# Minibinder design against an Actinokineospora Knr4/Smi1-like protein

Target, a Knr4/Smi1-like domain-containing protein from Actinokineospora: MRDDVDDFFDLFEAKIRQWRPDGAFAGLTDAEIEAVRAAQGVSALPAYYIGFLRRMGREAGAFLVGTDIFHPRILEVPEGARELLAENDESHLLPDGAVVFALHQGYMAYWFDPNPTDNPRVHLYVEGRDAVREWPSFTEFLLDELAG

Starting binder, 73 residues: RKLRSSYLRELLKRLGIEVPEDAEAKEVGEALKKYLKEDGTEEIKKEIKSYFEKHLPSKYHAEIYEIIKEELE

The site included the target's Q105 loop and neighboring Y107, the loop around E127, D68, and a helical surface bearing R73, E87 and N88. The binder met it with its N-terminal residues and the stretch from Y51 to H61. All structures and outcomes here were computed, and none was tested experimentally.

Each candidate carried one binder mutation and was compared with the reference, meaning the best design up to that point.

Candidate 1. Y to I at position 7 replaced a tyrosine in the first helix that only grazed target G66 and Q105. The mutation was predicted to be deleterious. Isoleucine packed against both residues, but binder R4 lost its packing on target G80, and binder Y51 its packing on Q105. The branched side chain may have gained its contacts by unsettling others.

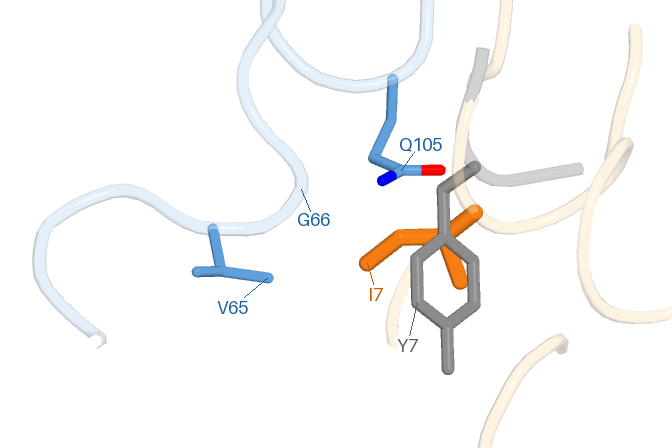
Y to I at position 7 near target V65, G66 and Q105, with the old side chain in gray, the new one in orange and target residues in blue. Throughout, dashed lines are the polar contacts of just the one model drawn; some don't hold up in repeat predictions, and the text doesn't count them.

Candidate 2. Y to E at position 51, in the third helix, removed a ring that packed on and hydrogen-bonded to target Q105. This was computed to be unfavorable. Glutamate made no lasting target contact, probably lacking the reach and flat surface of tyrosine. A new salt bridge from binder K2 to target E83 did not compensate.

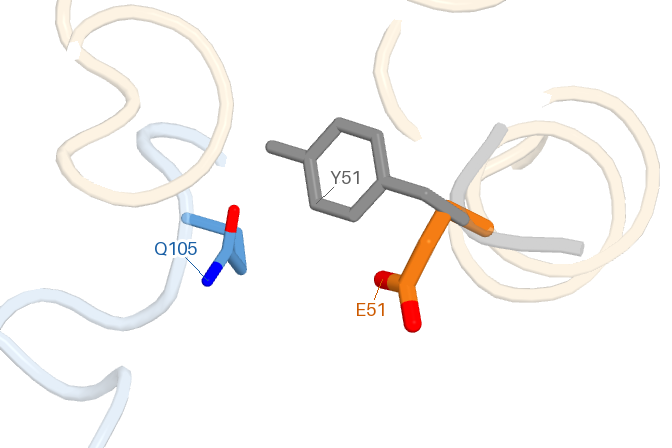
Y to E at position 51, beside target Q105.

Candidate 3. S to N at position 5 changed the loop residue just before the first helix, where serine hydrogen-bonded to and packed on target Q105. The prediction was strongly beneficial, and this candidate became the reference. Asparagine kept both interactions and added a hydrogen bond to the Q105 backbone, while binder Y7 settled against Q105. The amide, both a donor and an acceptor, likely held this target loop more completely than a hydroxyl could.

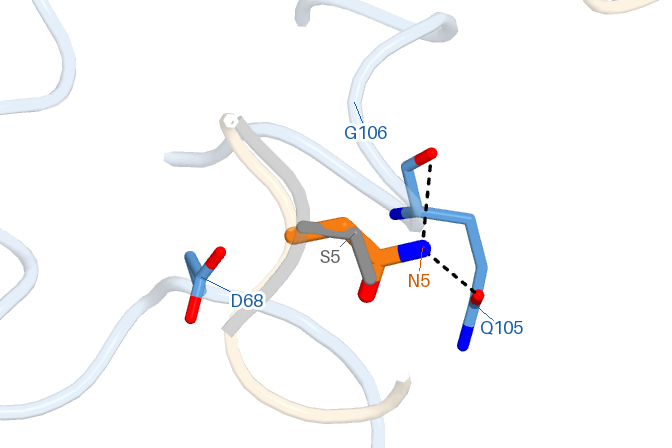
S to N at position 5, with target D68, Q105 and G106.

Candidate 4. Y to V at position 51 again replaced the tyrosine that bonded to and lay against target Q105. It was predicted to be very harmful. Valine had no stable contact with the target, suggesting that a short hydrophobic group could not stand in for the ring and its hydroxyl.

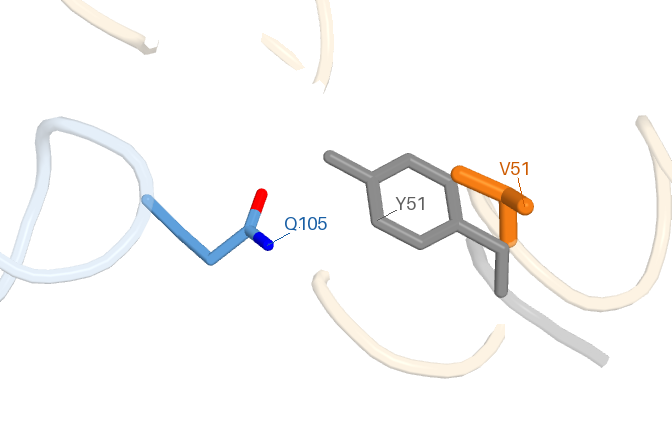
Y to V at position 51, beside target Q105.

Candidate 5. S to V at position 58 altered a loop serine resting on target Y107. The result was computed to be highly unfavorable. No reliable binding pose emerged, so the contacts offered no explanation. A branched, nonpolar residue may have fitted poorly in the loop leading into the fourth helix.

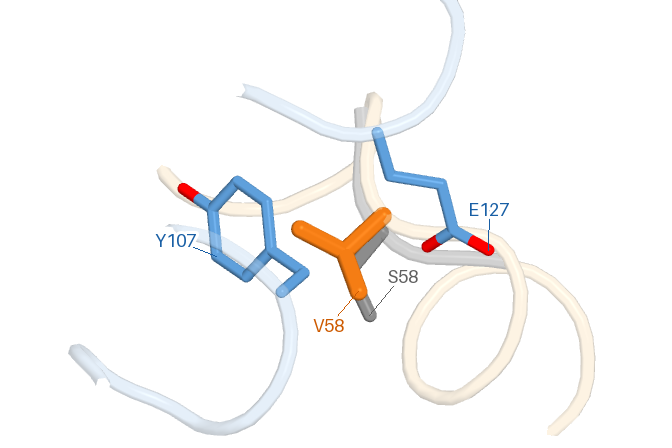
S to V at position 58, with the variant overlaid on the reference pose near target Y107 and E127.

Candidate 6. Y to F at position 7 took the hydroxyl off a ring that now packed on target G66 and Q105. The mutation was predicted to be neutral, and the reference stayed. Phenylalanine kept both contacts. Together with the isoleucine result, this suggested that the aromatic ring mattered and the hydroxyl was dispensable.

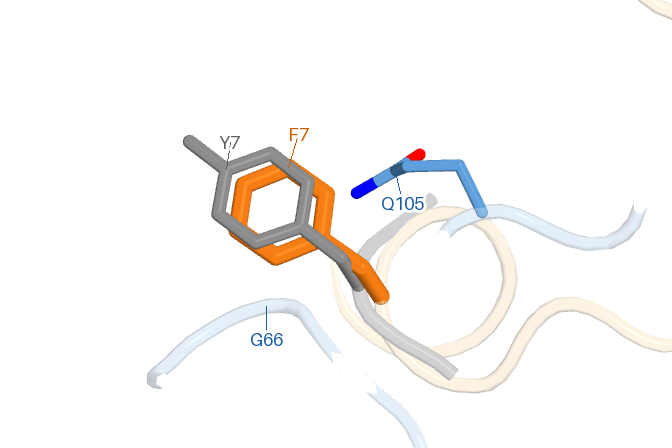
Y to F at position 7, with target G66 and Q105.

Candidate 7. E to R at position 21 reversed the charge of a loop residue lying near the like-charged target E76. Predicted to be harmless but no improvement, it was not kept. Arginine formed a salt bridge with E76. Because the target's positive R73 was also close, either charge may have met a mix of attraction and repulsion.

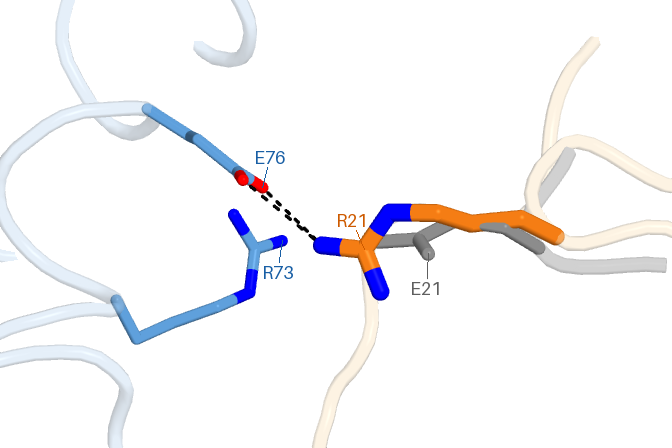
E to R at position 21, with target R73 and E76.

Candidate 8. P to E at position 57 replaced a loop proline packed against target Y107. This was predicted to be strongly deleterious. Glutamate still packed on Y107 and added a salt bridge to target R129, so the contacts did not account for the decline. One possibility was that a larger, acidic side chain sat badly near target E127.

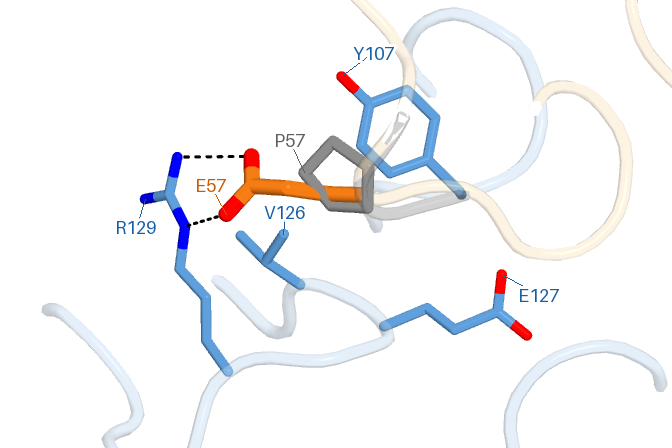
P to E at position 57, with target Y107, V126, E127 and R129.

Candidate 9. P to S at position 57 exchanged the same proline, which leaned on target Y107, for a small polar residue. The mutation was computed to be favorable and joined N5 in the reference. Serine hydrogen-bonded to the backbone of target E127 and packed on G128. Binder H61 gained a hydrogen bond to Q105 and packing on Y107, although binder R4 lost a bond to the backbone of target G106. A small, uncharged donor probably let the two loops fit together more closely.

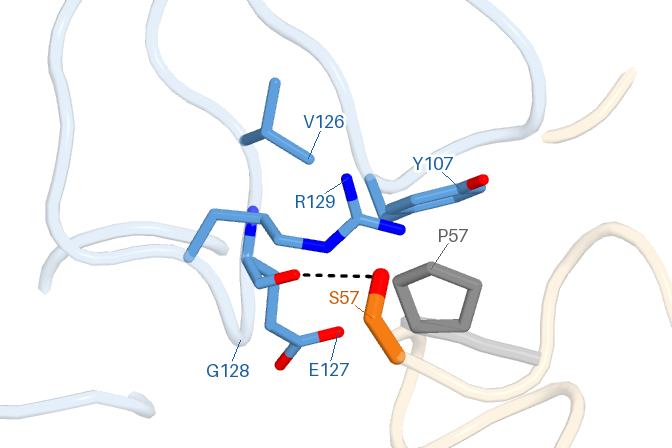
P to S at position 57, with target Y107 and V126 through R129.

Candidate 10. N to D at position 5 put a carboxylate in place of the amide that packed on target Q105 and made hydrogen bonds to it, including to its backbone. The predicted effect was very harmful. Aspartate kept only the packing. Binder S6 lost its backbone bond to target D68, and binder H61 let go of Q105, though binder H55 gained a bond to that glutamine. Aspartate's side chain cannot donate a hydrogen bond, and its charge was probably unwelcome near D68.

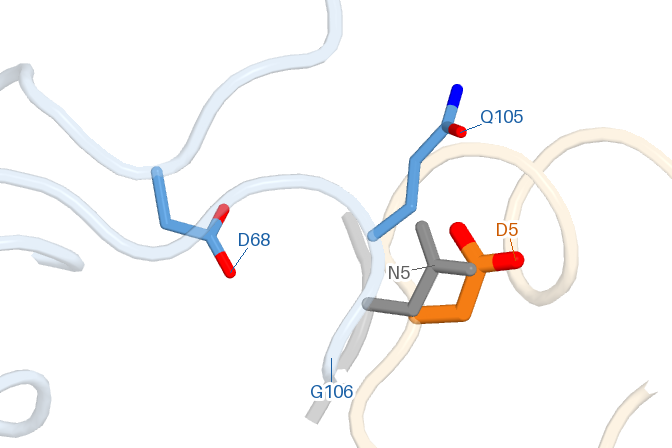
N to D at position 5, with target D68, Q105 and G106.

Candidate 11. H to T at position 61, in the fourth helix, removed a histidine that hydrogen-bonded to target Q105 and packed on both Q105 and Y107. It was computed to be strongly unfavorable. Threonine, apparently too short, held no target contact. Binder N5 also lost a bond to Q105, S6 its backbone bond to target D68, and Y7 its packing on target G66. The histidine therefore seemed to help seat the first helix too.

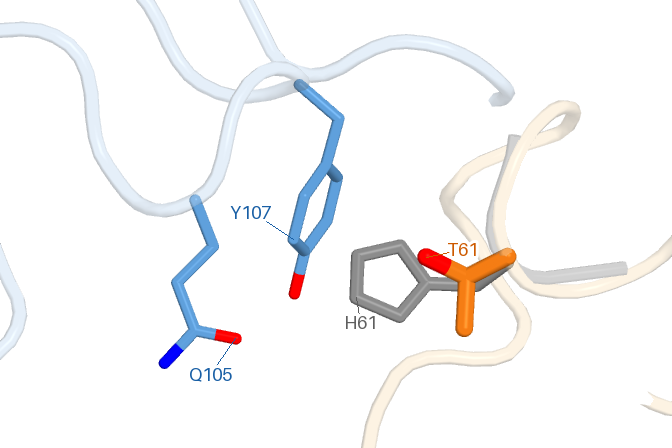
H to T at position 61, with target Q105 and Y107.

Candidate 12. K to W at position 59, at the start of the fourth helix, replaced a lysine that hydrogen-bonded to target N88 and met E127 through packing and a backbone hydrogen bond. The prediction was severely deleterious. Tryptophan retained the E127 contacts but not the N88 bond, and binder S6 and H61 each lost a hydrogen bond, to D68 and Q105 respectively. A slender, positive side chain likely suited this acidic surface better than a bulky ring.

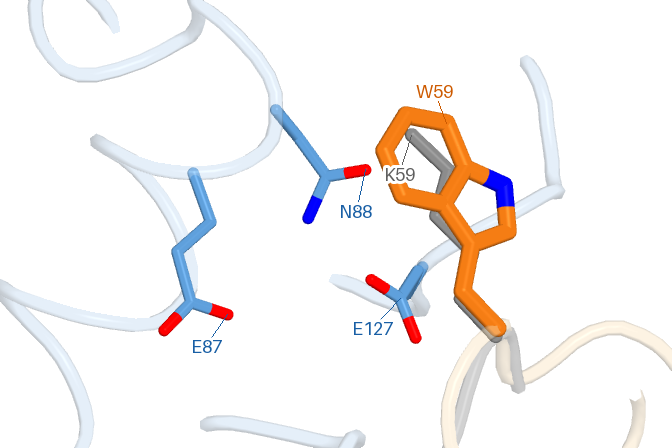
K to W at position 59, with target E87, N88 and E127.

Candidate 13. R to L at position 1 neutralized the N-terminal side chain, which formed salt bridges with target E87 and E127. This was predicted to be harmful. Leucine merely packed on E87, while binder R4 regained its bond to the backbone of target G106. Losing the charge between two glutamates was the likely cost.

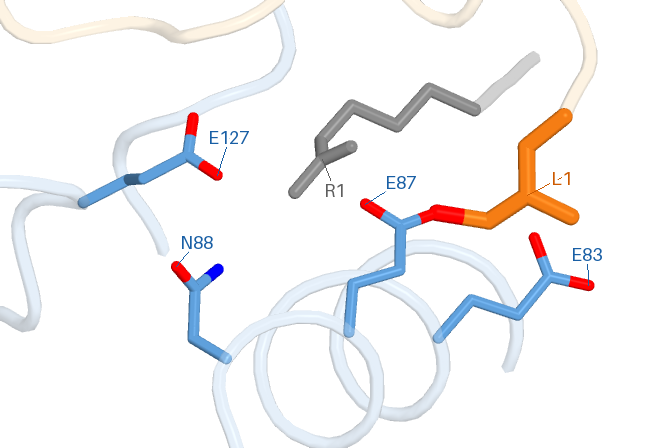
R to L at position 1, with target E83, E87, N88 and E127.

Candidate 14. E to G at position 21 removed a glutamate that, in the current reference, formed a salt bridge with target R73 while remaining near E76. The outcome was computed to be unfavorable. Glycine made no persistent contact, and binder R9 stopped packing on R73. Since arginine had been tolerated, the position seemed to want a long side chain able to pair with either target charge. Glycine may also have loosened the loop.

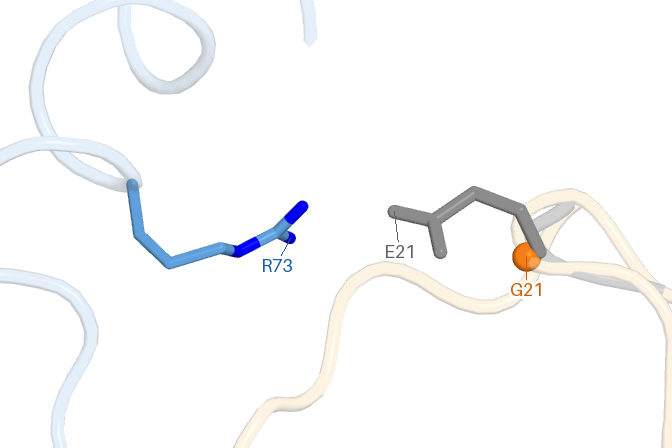
E to G at position 21, beside target R73.

Candidate 15. N to Q at position 5 lengthened by one carbon the amide side chain that was hydrogen-bonded to and packed on target Q105. It was predicted to be highly deleterious. Glutamine kept the bond to the Q105 backbone and packed on Q105 and G106, but lost the other hydrogen bond. Binder R4 bonded to the G106 backbone, whereas S6 lost its backbone bond to D68, Y7 its packing on Q105, and E21 its bridge to R73. The extra length probably displaced the binder's N-terminal region.

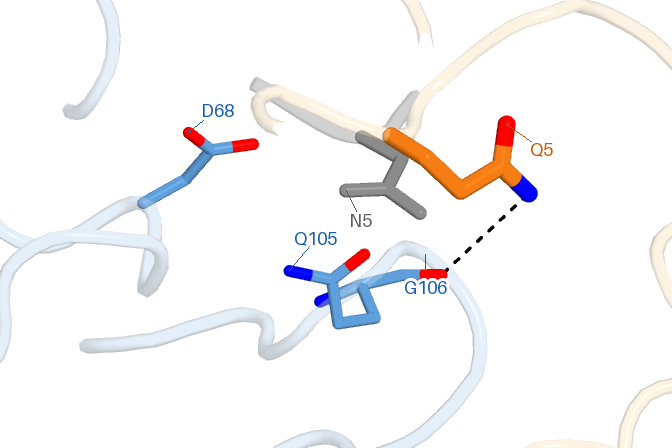
N to Q at position 5, with target D68, Q105 and G106.

Candidate 16. Y to D at position 51 put a short acid in place of the tyrosine that packed on and bonded to target Q105. This was computed to be very unfavorable. Like glutamate and valine, aspartate kept no hold on the target, consistent with a need for tyrosine's length and ring.

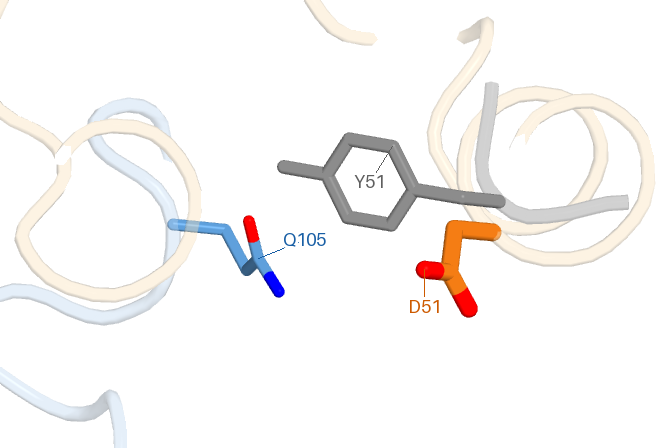
Y to D at position 51, beside target Q105.

The best design was candidate 9, carrying S to N at position 5 and P to S at position 57. It was predicted to be a large improvement on the start, with a confidently modelled interface.

Final binder: RKLRNSYLRELLKRLGIEVPEDAEAKEVGEALKKYLKEDGTEEIKKEIKSYFEKHLSSKYHAEIYEIIKEELE

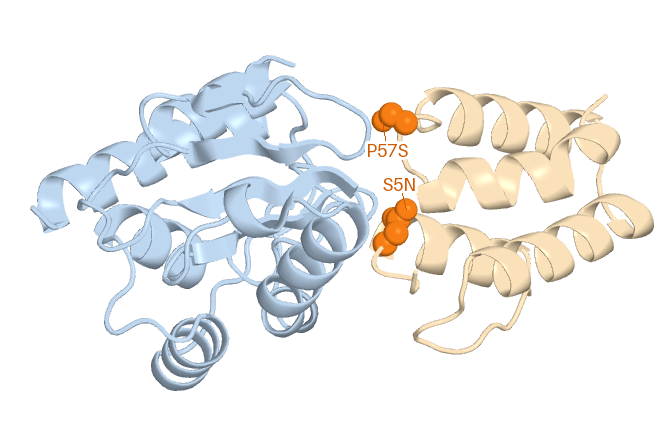
The final complex, with the target in pale blue, the binder in pale orange and the side chains that differ from the start as orange spheres.

The predictions favored a binder that surrounded target Q105, using asparagine at position 5, an aromatic ring at 7, tyrosine at 51 and histidine at 61. Position 5 was exacting about both length and charge, and smaller residues at 51 or 61 lost contact. Near target Y107 and the E127 loop, serine was preferred at both 57 and 58. The patch formed by target E87, N88 and E127 favored positive side chains at binder positions 1 and 59, while position 21 accepted either charge. The predictions argued against acids at 5, 51 and 57, branched hydrophobic residues at 7, 51 and 58, leucine at 1, tryptophan at 59 and glycine at 21. A new salt bridge alone was no guarantee of a better predicted design.